Target, a putative acetyltransferase from Clostridium: MVNLKEGNHKFYLGDNEEDMKAVVTYVDGGEDTIILNHTYVSKELRGQNIGAQLVKKVVDFARENDKKVIPQCWFAEDEFNAHKEYQDVLYK

Starting binder, a nanobody (VHH): QLQLVESGGGLVQAGGSLRLSCTASGSTYIMGWFRQGPGKEREFVAVIRVSDGSAYYVDSVKGRFTISRDNAKNTLYLQMNSLKSEDTAVYYCAALGGPLDTKFYWGKGTRVTVSS

Here is the predicted structure of the unmutated complex.
């Protein structure tokens, strides 16, 4: 498990928000809803399951804050489809 | 500042169809539709990623609504078929200009009324 930092509407791996090697972003989609709108993993970090950890971080954040998630990127949607334990925070 | 202008709302009988449009004034990354029914909070309907057309829908509209874009016109569409009274709402176009935006830009909305 890599140590992800929290930024403004994002979780990331990198020195700071101006030098991110991997990131997941979200936007507010309503009072109790967030839209996971972007995931990115730099080429040198691919193959290390970092994308899955980014999505999990958003899932955990949503649980902790009583939010539901709309997975608006294909990677995030695939992760939600593959993980029954994420269904408690999936916006329906 | 990104501006969004919706059109296509109106009165339609249950079982009917409508097509909503939304034209954006600048670059878009993600566009979508939200709606606010009488006495309800604004809720998500559908969203589409501009780069590849991938879309996500709320379960209640799957199979009835189709979100799409005309990239040349920078215009978002919502084709609404098999309309139900529960679909009555003001429909809002929403957009992000880039992947790091933290808030949607919003249109003023277009009213859809579905009568029985």
């Amino acid at each position: 498990m890599v140590n992800l930092k929290e930024g403004n509407h994002k979780f990331y791996l990198g020195d700071n928000e101006e030098d991110m090697k991997a990131v997941v972003t979200y936007v507010d989609g309503g009072e109790d809803t967030i839209i996971l709108n972007h995931t990115y993993v730099s080429k040198e970090l691919r193959g290390q399951n970092i994308g899955a950890q980014l999505v999990k971080k958003v899932v955990d954040f949503a649980r902790e804050n009583d939010k539901k998630v709309i997975p608006q990127c294909w990677f995030a949607e695939d992760e939600f489809n593959a993980h029954k334990e994420y269904q408690d925070v999936l916006y329906k | 500042q990104l501006q969004l202008v919706e059109s296509g709302g109106g009165l339609v009988q249950a079982g009917g169809s409508l097509r909503l449009s939304c034209t954006a004034s600048g670059s878009t990354y993600i566009m979508g539709w939200f709606r606010q029914g009488p006495g309800k909070e604004r809720e998500f309907v559908a969203v589409i990623r501009v780069s590849d057309g991938s879309a996500y829908y709320v379960d209640s509209v799957k199979g009835r609504f189709t979100i799409s874009r005309d990239n040349a016109k920078n215009t978002l569409y919502l084709q609404m078929n098999s309309l139900k009274s529960e679909d009555t709402a003001v429909y809002y176009c929403a957009a992000l200009g880039g992947p790091l935006d933290t808030k949607f830009y919003w249109g003023k909305g277009t009213r859809v009324t579905v009568s029985s």

The site lay mostly on the target's strands, with loops at its edges. Binder F44, Y56 and V58 covered a patch made of target I70, P71 and Y91, with binder V47 against the neighbouring target Q72. Binder L96 and F104 shared target V27, while binder Y29 and P99 made hydrogen bonds to a polar group of target residues, T25, N37 and H38.

Residues are numbered sequentially along each chain, not by an antibody scheme. All structures and changes in binding were computed predictions, and none was measured experimentally.

## L96W/F104Y

The double swap L96W/F104Y was predicted to leave binding about the same. Binder L96 had rested on target V27 and N37, and W96 kept only N37. Binder F104 had covered target V27 and I35, and Y104 kept only V27. The pose also shifted, bringing binder F34 onto target I35 and binder F44 against target G29, which may have offset the losses. The starting sequence remained the working design.

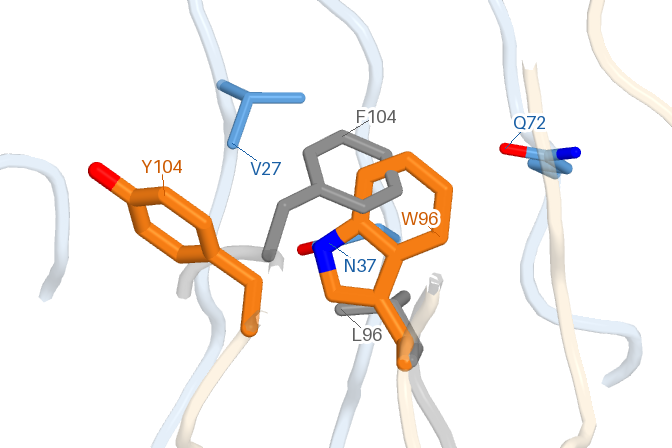
L96W/F104Y near target V27, N37 and Q72, with the old binder laid onto the new pose, old side chains in gray, new ones in orange and target residues in blue. These views use one predicted model apiece and draw its polar contacts as dashes; the text follows the consensus of the predictions, so the two can differ.

## Y56F/P99E

Y56F/P99E ranked level with the working design and was not kept. Without the hydroxyl, binder F56 lost the hydrogen bond to the target Y91 backbone, and it stayed on target I70 but left P71. Binder P99 had offered a backbone hydrogen bond to target T25 and leaned on H38, whereas E99 only grazed H38. The contacts did not explain why these losses were tolerated.

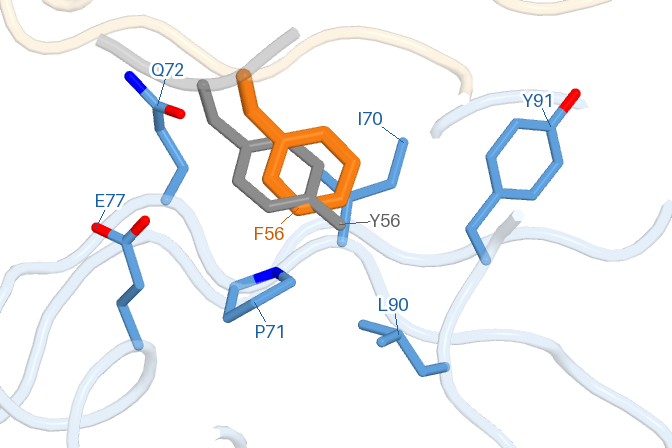
Y56F beside target I70, P71, Q72 and Y91.

## D101I

Swapping binder D101 for isoleucine, D101I, was predicted to be harmless but no help. The aspartate had scarcely reached target V27, and the isoleucine only brushed target V27 and N37. A hydrophobic side chain presumably had too little surface to bury here, and the swap was dropped.

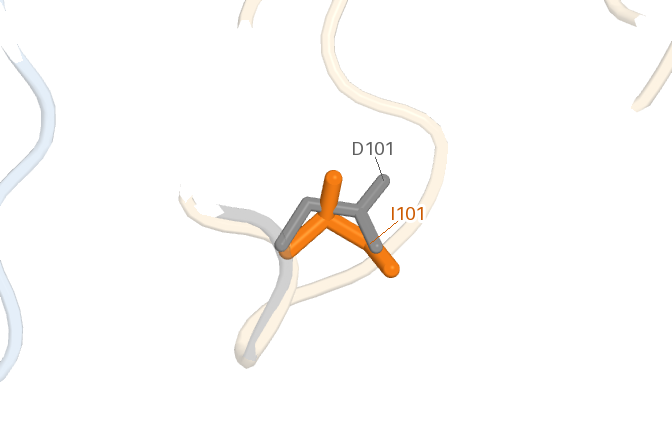
D101I, with no target residue close enough to be drawn.

## Y56F

On its own, Y56F made no real difference to predicted binding. The binder's ring still lay on target I70 and P71, and only the hydrogen bond to the target Y91 backbone disappeared. This suggested that the hydroxyl contributed little. The working design retained Y56.

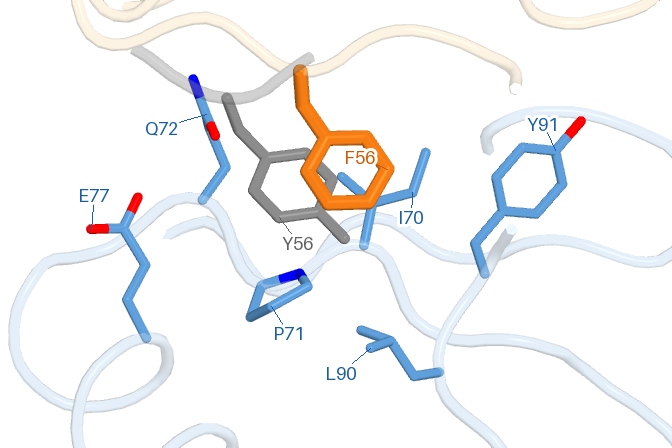
The single swap Y56F among target I70, P71, L90 and Y91.

## S54R

The S54R mutant ranked about the same as the working design. Binder S54 had been at the fringe of target Q72, while the longer arginine reached target W74 and formed a salt bridge with E77. Such pairs at an interface edge often repay little more than the cost of shedding water and ordering a flexible chain, which may have applied here. The swap was not carried forward.

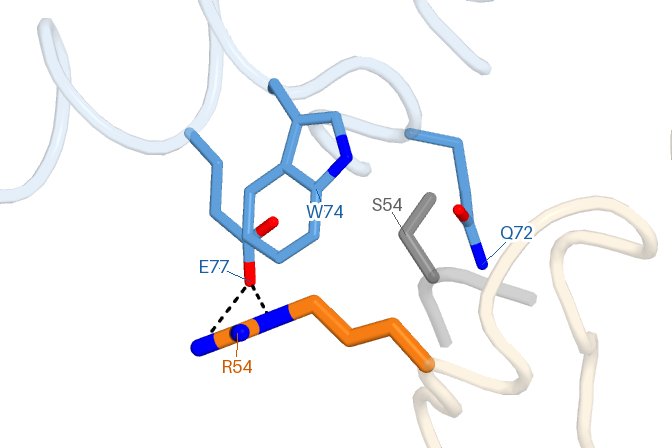
S54R with target Q72, W74 and E77.

## I30L/K103R

I30L/K103R was predicted to bind better and became the working design. Binder I30 had sat against target N37, and leucine, which branches one carbon further out, settled against target Q72 instead. At binder position 103, lysine and arginine alike only skimmed target V27. The changed packing made position 30 the likelier source of the gain, but no mutant separated the two swaps.

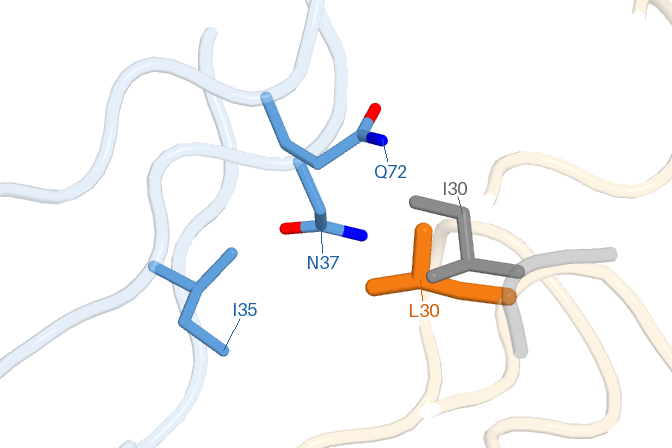
I30L near target I35, N37 and Q72.

## V47Y/Y56M

V47Y/Y56M was expected to reduce affinity sharply and was discarded. Binder V47 had pressed against target Q72, and binder Y56 had covered target I70 and P71 while bonding to the Y91 backbone. The mutant could not be placed reliably, so its contacts were unknown. Crowding by the larger residue at 47, loss of the flat ring at 56, or both could have been responsible.

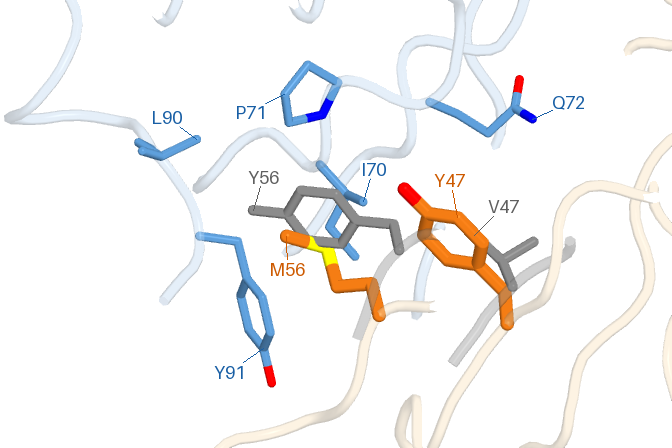
V47Y/Y56M with target I70, P71, Q72 and Y91.

## I48Y/P99D

The I48Y/P99D mutant ranked far lower, leaving the working design unchanged. Binder I48 had made only glancing contact with target Q72. Binder P99 had lain against target H38, its backbone hydrogen-bonded to target T25 and N37. No trustworthy pose emerged for the mutant. A bulky tyrosine might have disturbed the nanobody's fold, or aspartate its loop, although the earlier tolerance of E99 argued against blaming negative charge alone.

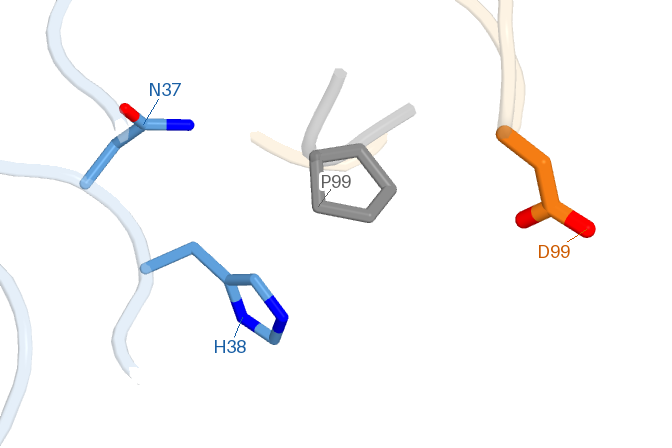
P99D laid onto the earlier design's pose, beside target N37 and H38.

## R49Y

R49Y was predicted to be very harmful and was not adopted. Binder R49 had donated a hydrogen bond to the backbone of target Q72 and rested against C73. With tyrosine there, the pose was too uncertain to read. One plausible reason was that a broad, rigid ring could not fit where the flexible arginine had threaded through.

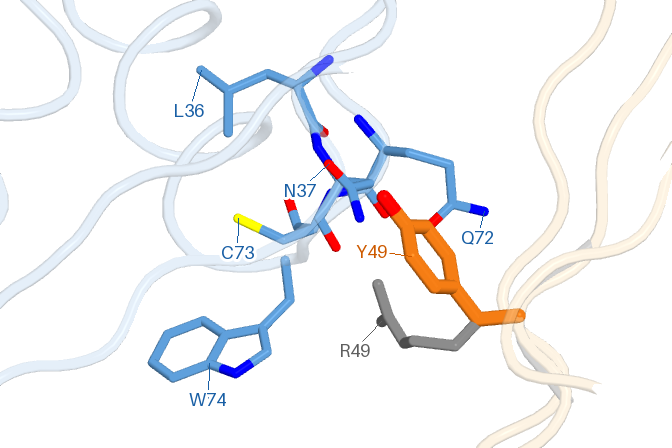
R49Y laid onto the earlier design's pose, near target N37, Q72, C73 and W74.

## L100F

The swap L100F was predicted to boost binding. Binder L100 had only just reached target K10, M20 and T25, whereas phenylalanine packed against all three. The larger ring probably filled space that leucine had left open, and both methionine and the hydrocarbon stem of lysine make good partners for an aromatic face. F100 joined the working design.

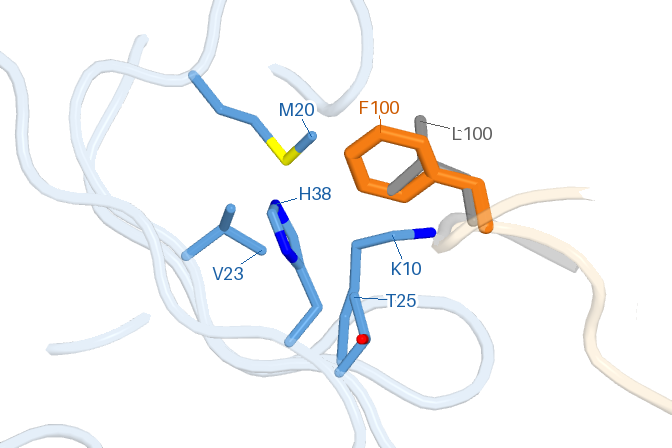
L100F with target K10, M20, V23, T25 and H38.

## R49T

R49T ranked higher and was carried forward. In the working design, binder R49 had hydrogen-bonded to the backbones of target N37 and Q72 and touched C73. Threonine made just a hydrogen bond to target Q72, so the predicted gain came despite lost contacts. Taken with R49Y, this suggested a confined polar spot, where a short side chain could bond without the bulk of a ring or the cost of burying a charge.

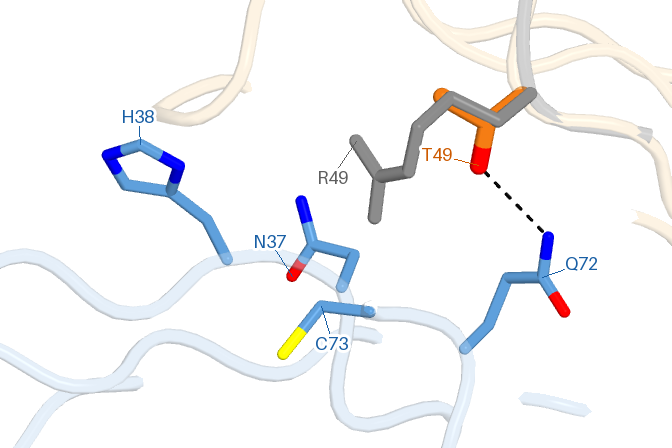
R49T beside target N37, H38, Q72 and C73.

## Y56P

With Y56P, the nanobody was predicted to bind far worse, so tyrosine stayed. Binder P56 touched target I70 and Q72 but gave up the packing on P71 and the bond to the Y91 backbone. Binder F44 also came away from target I35. Since phenylalanine had been tolerated at position 56, the likely causes were the missing aromatic ring and proline's tendency to distort a strand.

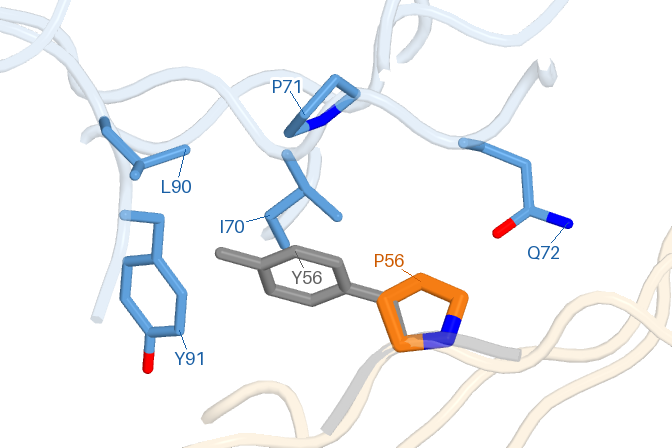
Y56P among target I70, P71, Q72 and Y91.

## I48M

I48M was predicted to be neutral and was left out of the working design. Like the isoleucine before it, binder M48 hardly met target Q72. Exchanging one similarly sized hydrophobic residue for another apparently changed little at a position so marginal to the interface.

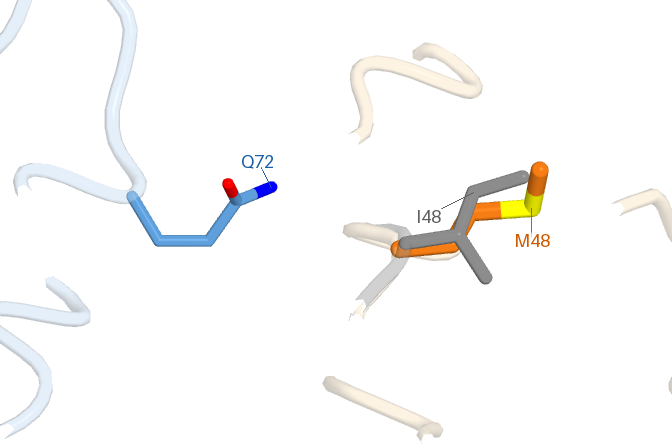
I48M and target Q72.

## S54K

No appreciable change in affinity was expected from S54K. Binder S54 by now made a backbone hydrogen bond to target Q72. Lysine preserved it, bonded to the target P71 backbone, lay along target Q72, C73, W74 and E77, and formed a salt bridge with E77. Binder D52 also gained a hydrogen bond to target W74. As with arginine, the cost of fixing a long, charged chain may have cancelled the added contacts, and serine was retained.

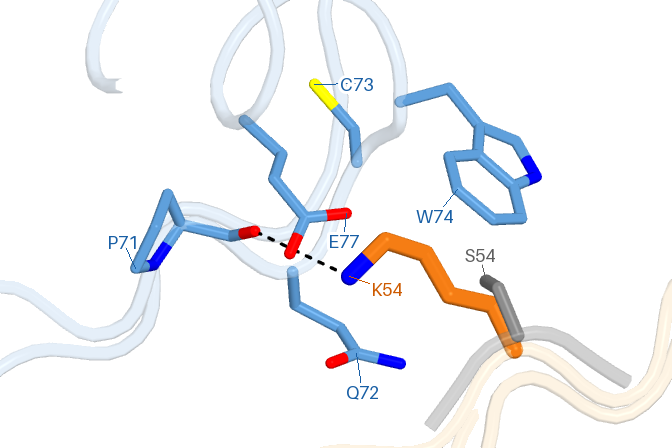
S54K with target P71, Q72, C73, W74 and E77.

## L30N

L30N was predicted to diminish binding greatly and was rejected. Binder N30 stayed against target Q72, as leucine had, and added hydrogen bonds to the target N37 and Q72 backbones. Elsewhere, the backbone of binder I48 gained a bond to target Q72, but binder F44 left target I35, and binder S54 and D59 lost their backbone bonds to target Q72 and K92, respectively. Satisfying the polar amide may have pulled the wider interface out of register, a demand that neither leucine nor isoleucine made.

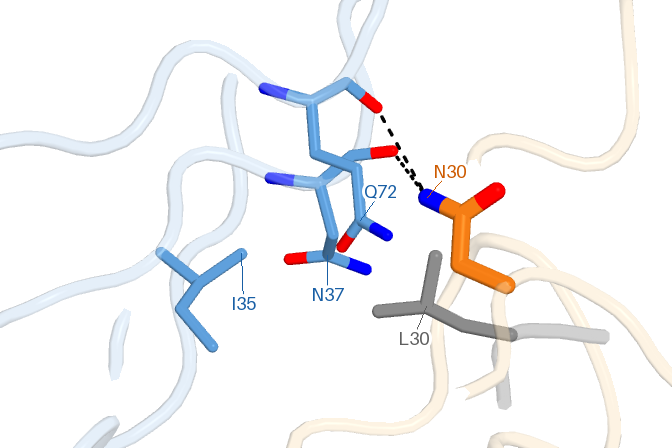
L30N near target I35, N37 and Q72.

## P99N/F104H

P99N/F104H ranked much lower than the working design and was set aside. Binder P99 had engaged target T25, N37 and H38, and binder F104 had covered target V27 and I35. The mutant gave no dependable pose for comparison. Asparagine may have loosened the loop, and the smaller, more polar histidine may have suited those aliphatic residues poorly, but neither swap was tested alone.

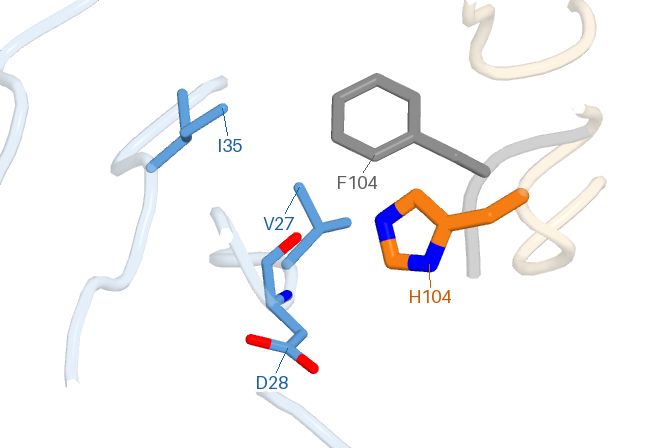
F104H laid onto the earlier design's pose, beside target V27, D28 and I35.

## The resulting design

The best design carried I30L/R49T/L100F/K103R. It ranked far higher than the start, and its interface was predicted with confidence.

Final sequence: QLQLVESGGGLVQAGGSLRLSCTASGSTYLMGWFRQGPGKEREFVAVITVSDGSAYYVDSVKGRFTISRDNAKNTLYLQMNSLKSEDTAVYYCAALGGPFDTRFYWGKGTRVTVSS

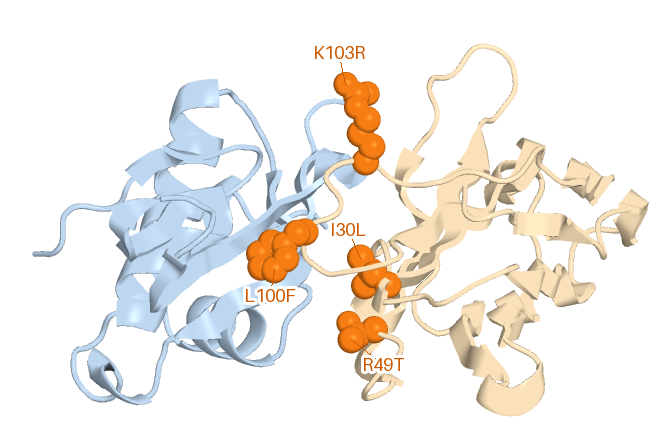
The whole final complex, with the target in pale blue, the binder in pale orange and the side chains of I30L/R49T/L100F/K103R as orange spheres.

## What the target wanted

The predictions favored aromatic side chains on the target's nonpolar surfaces. Binder F100 covered target K10, M20, V23 and T25, binder F104 lay on target V27 and I35, and binder F44 spanned target I35, I70 and Y91. Over target I70 and P71, binder position 56 did equally well with tyrosine or phenylalanine.

Around target Q72, they favored modest size: a nonpolar leucine at binder position 30, which arrived together with R103, and a short, polar threonine at 49. Binder Y29 and the P99 backbone supplied hydrogen bonds to the target's T25, N37 and H38 group, and binder D59 paired backbones with target K92, although Y29 and D59 were never varied.

The clearest things to avoid in the binder were asparagine at 30, tyrosine at 49 and proline at 56. V47Y/Y56M, I48Y/P99D and P99N/F104H were strongly disfavored as pairs, with the blame unresolved. Long cations at binder position 54 and isoleucine at 101 brought no predicted benefit. Overall, the predictions favored side chains that fitted the available space over those that simply added hydrogen bonds or salt bridges.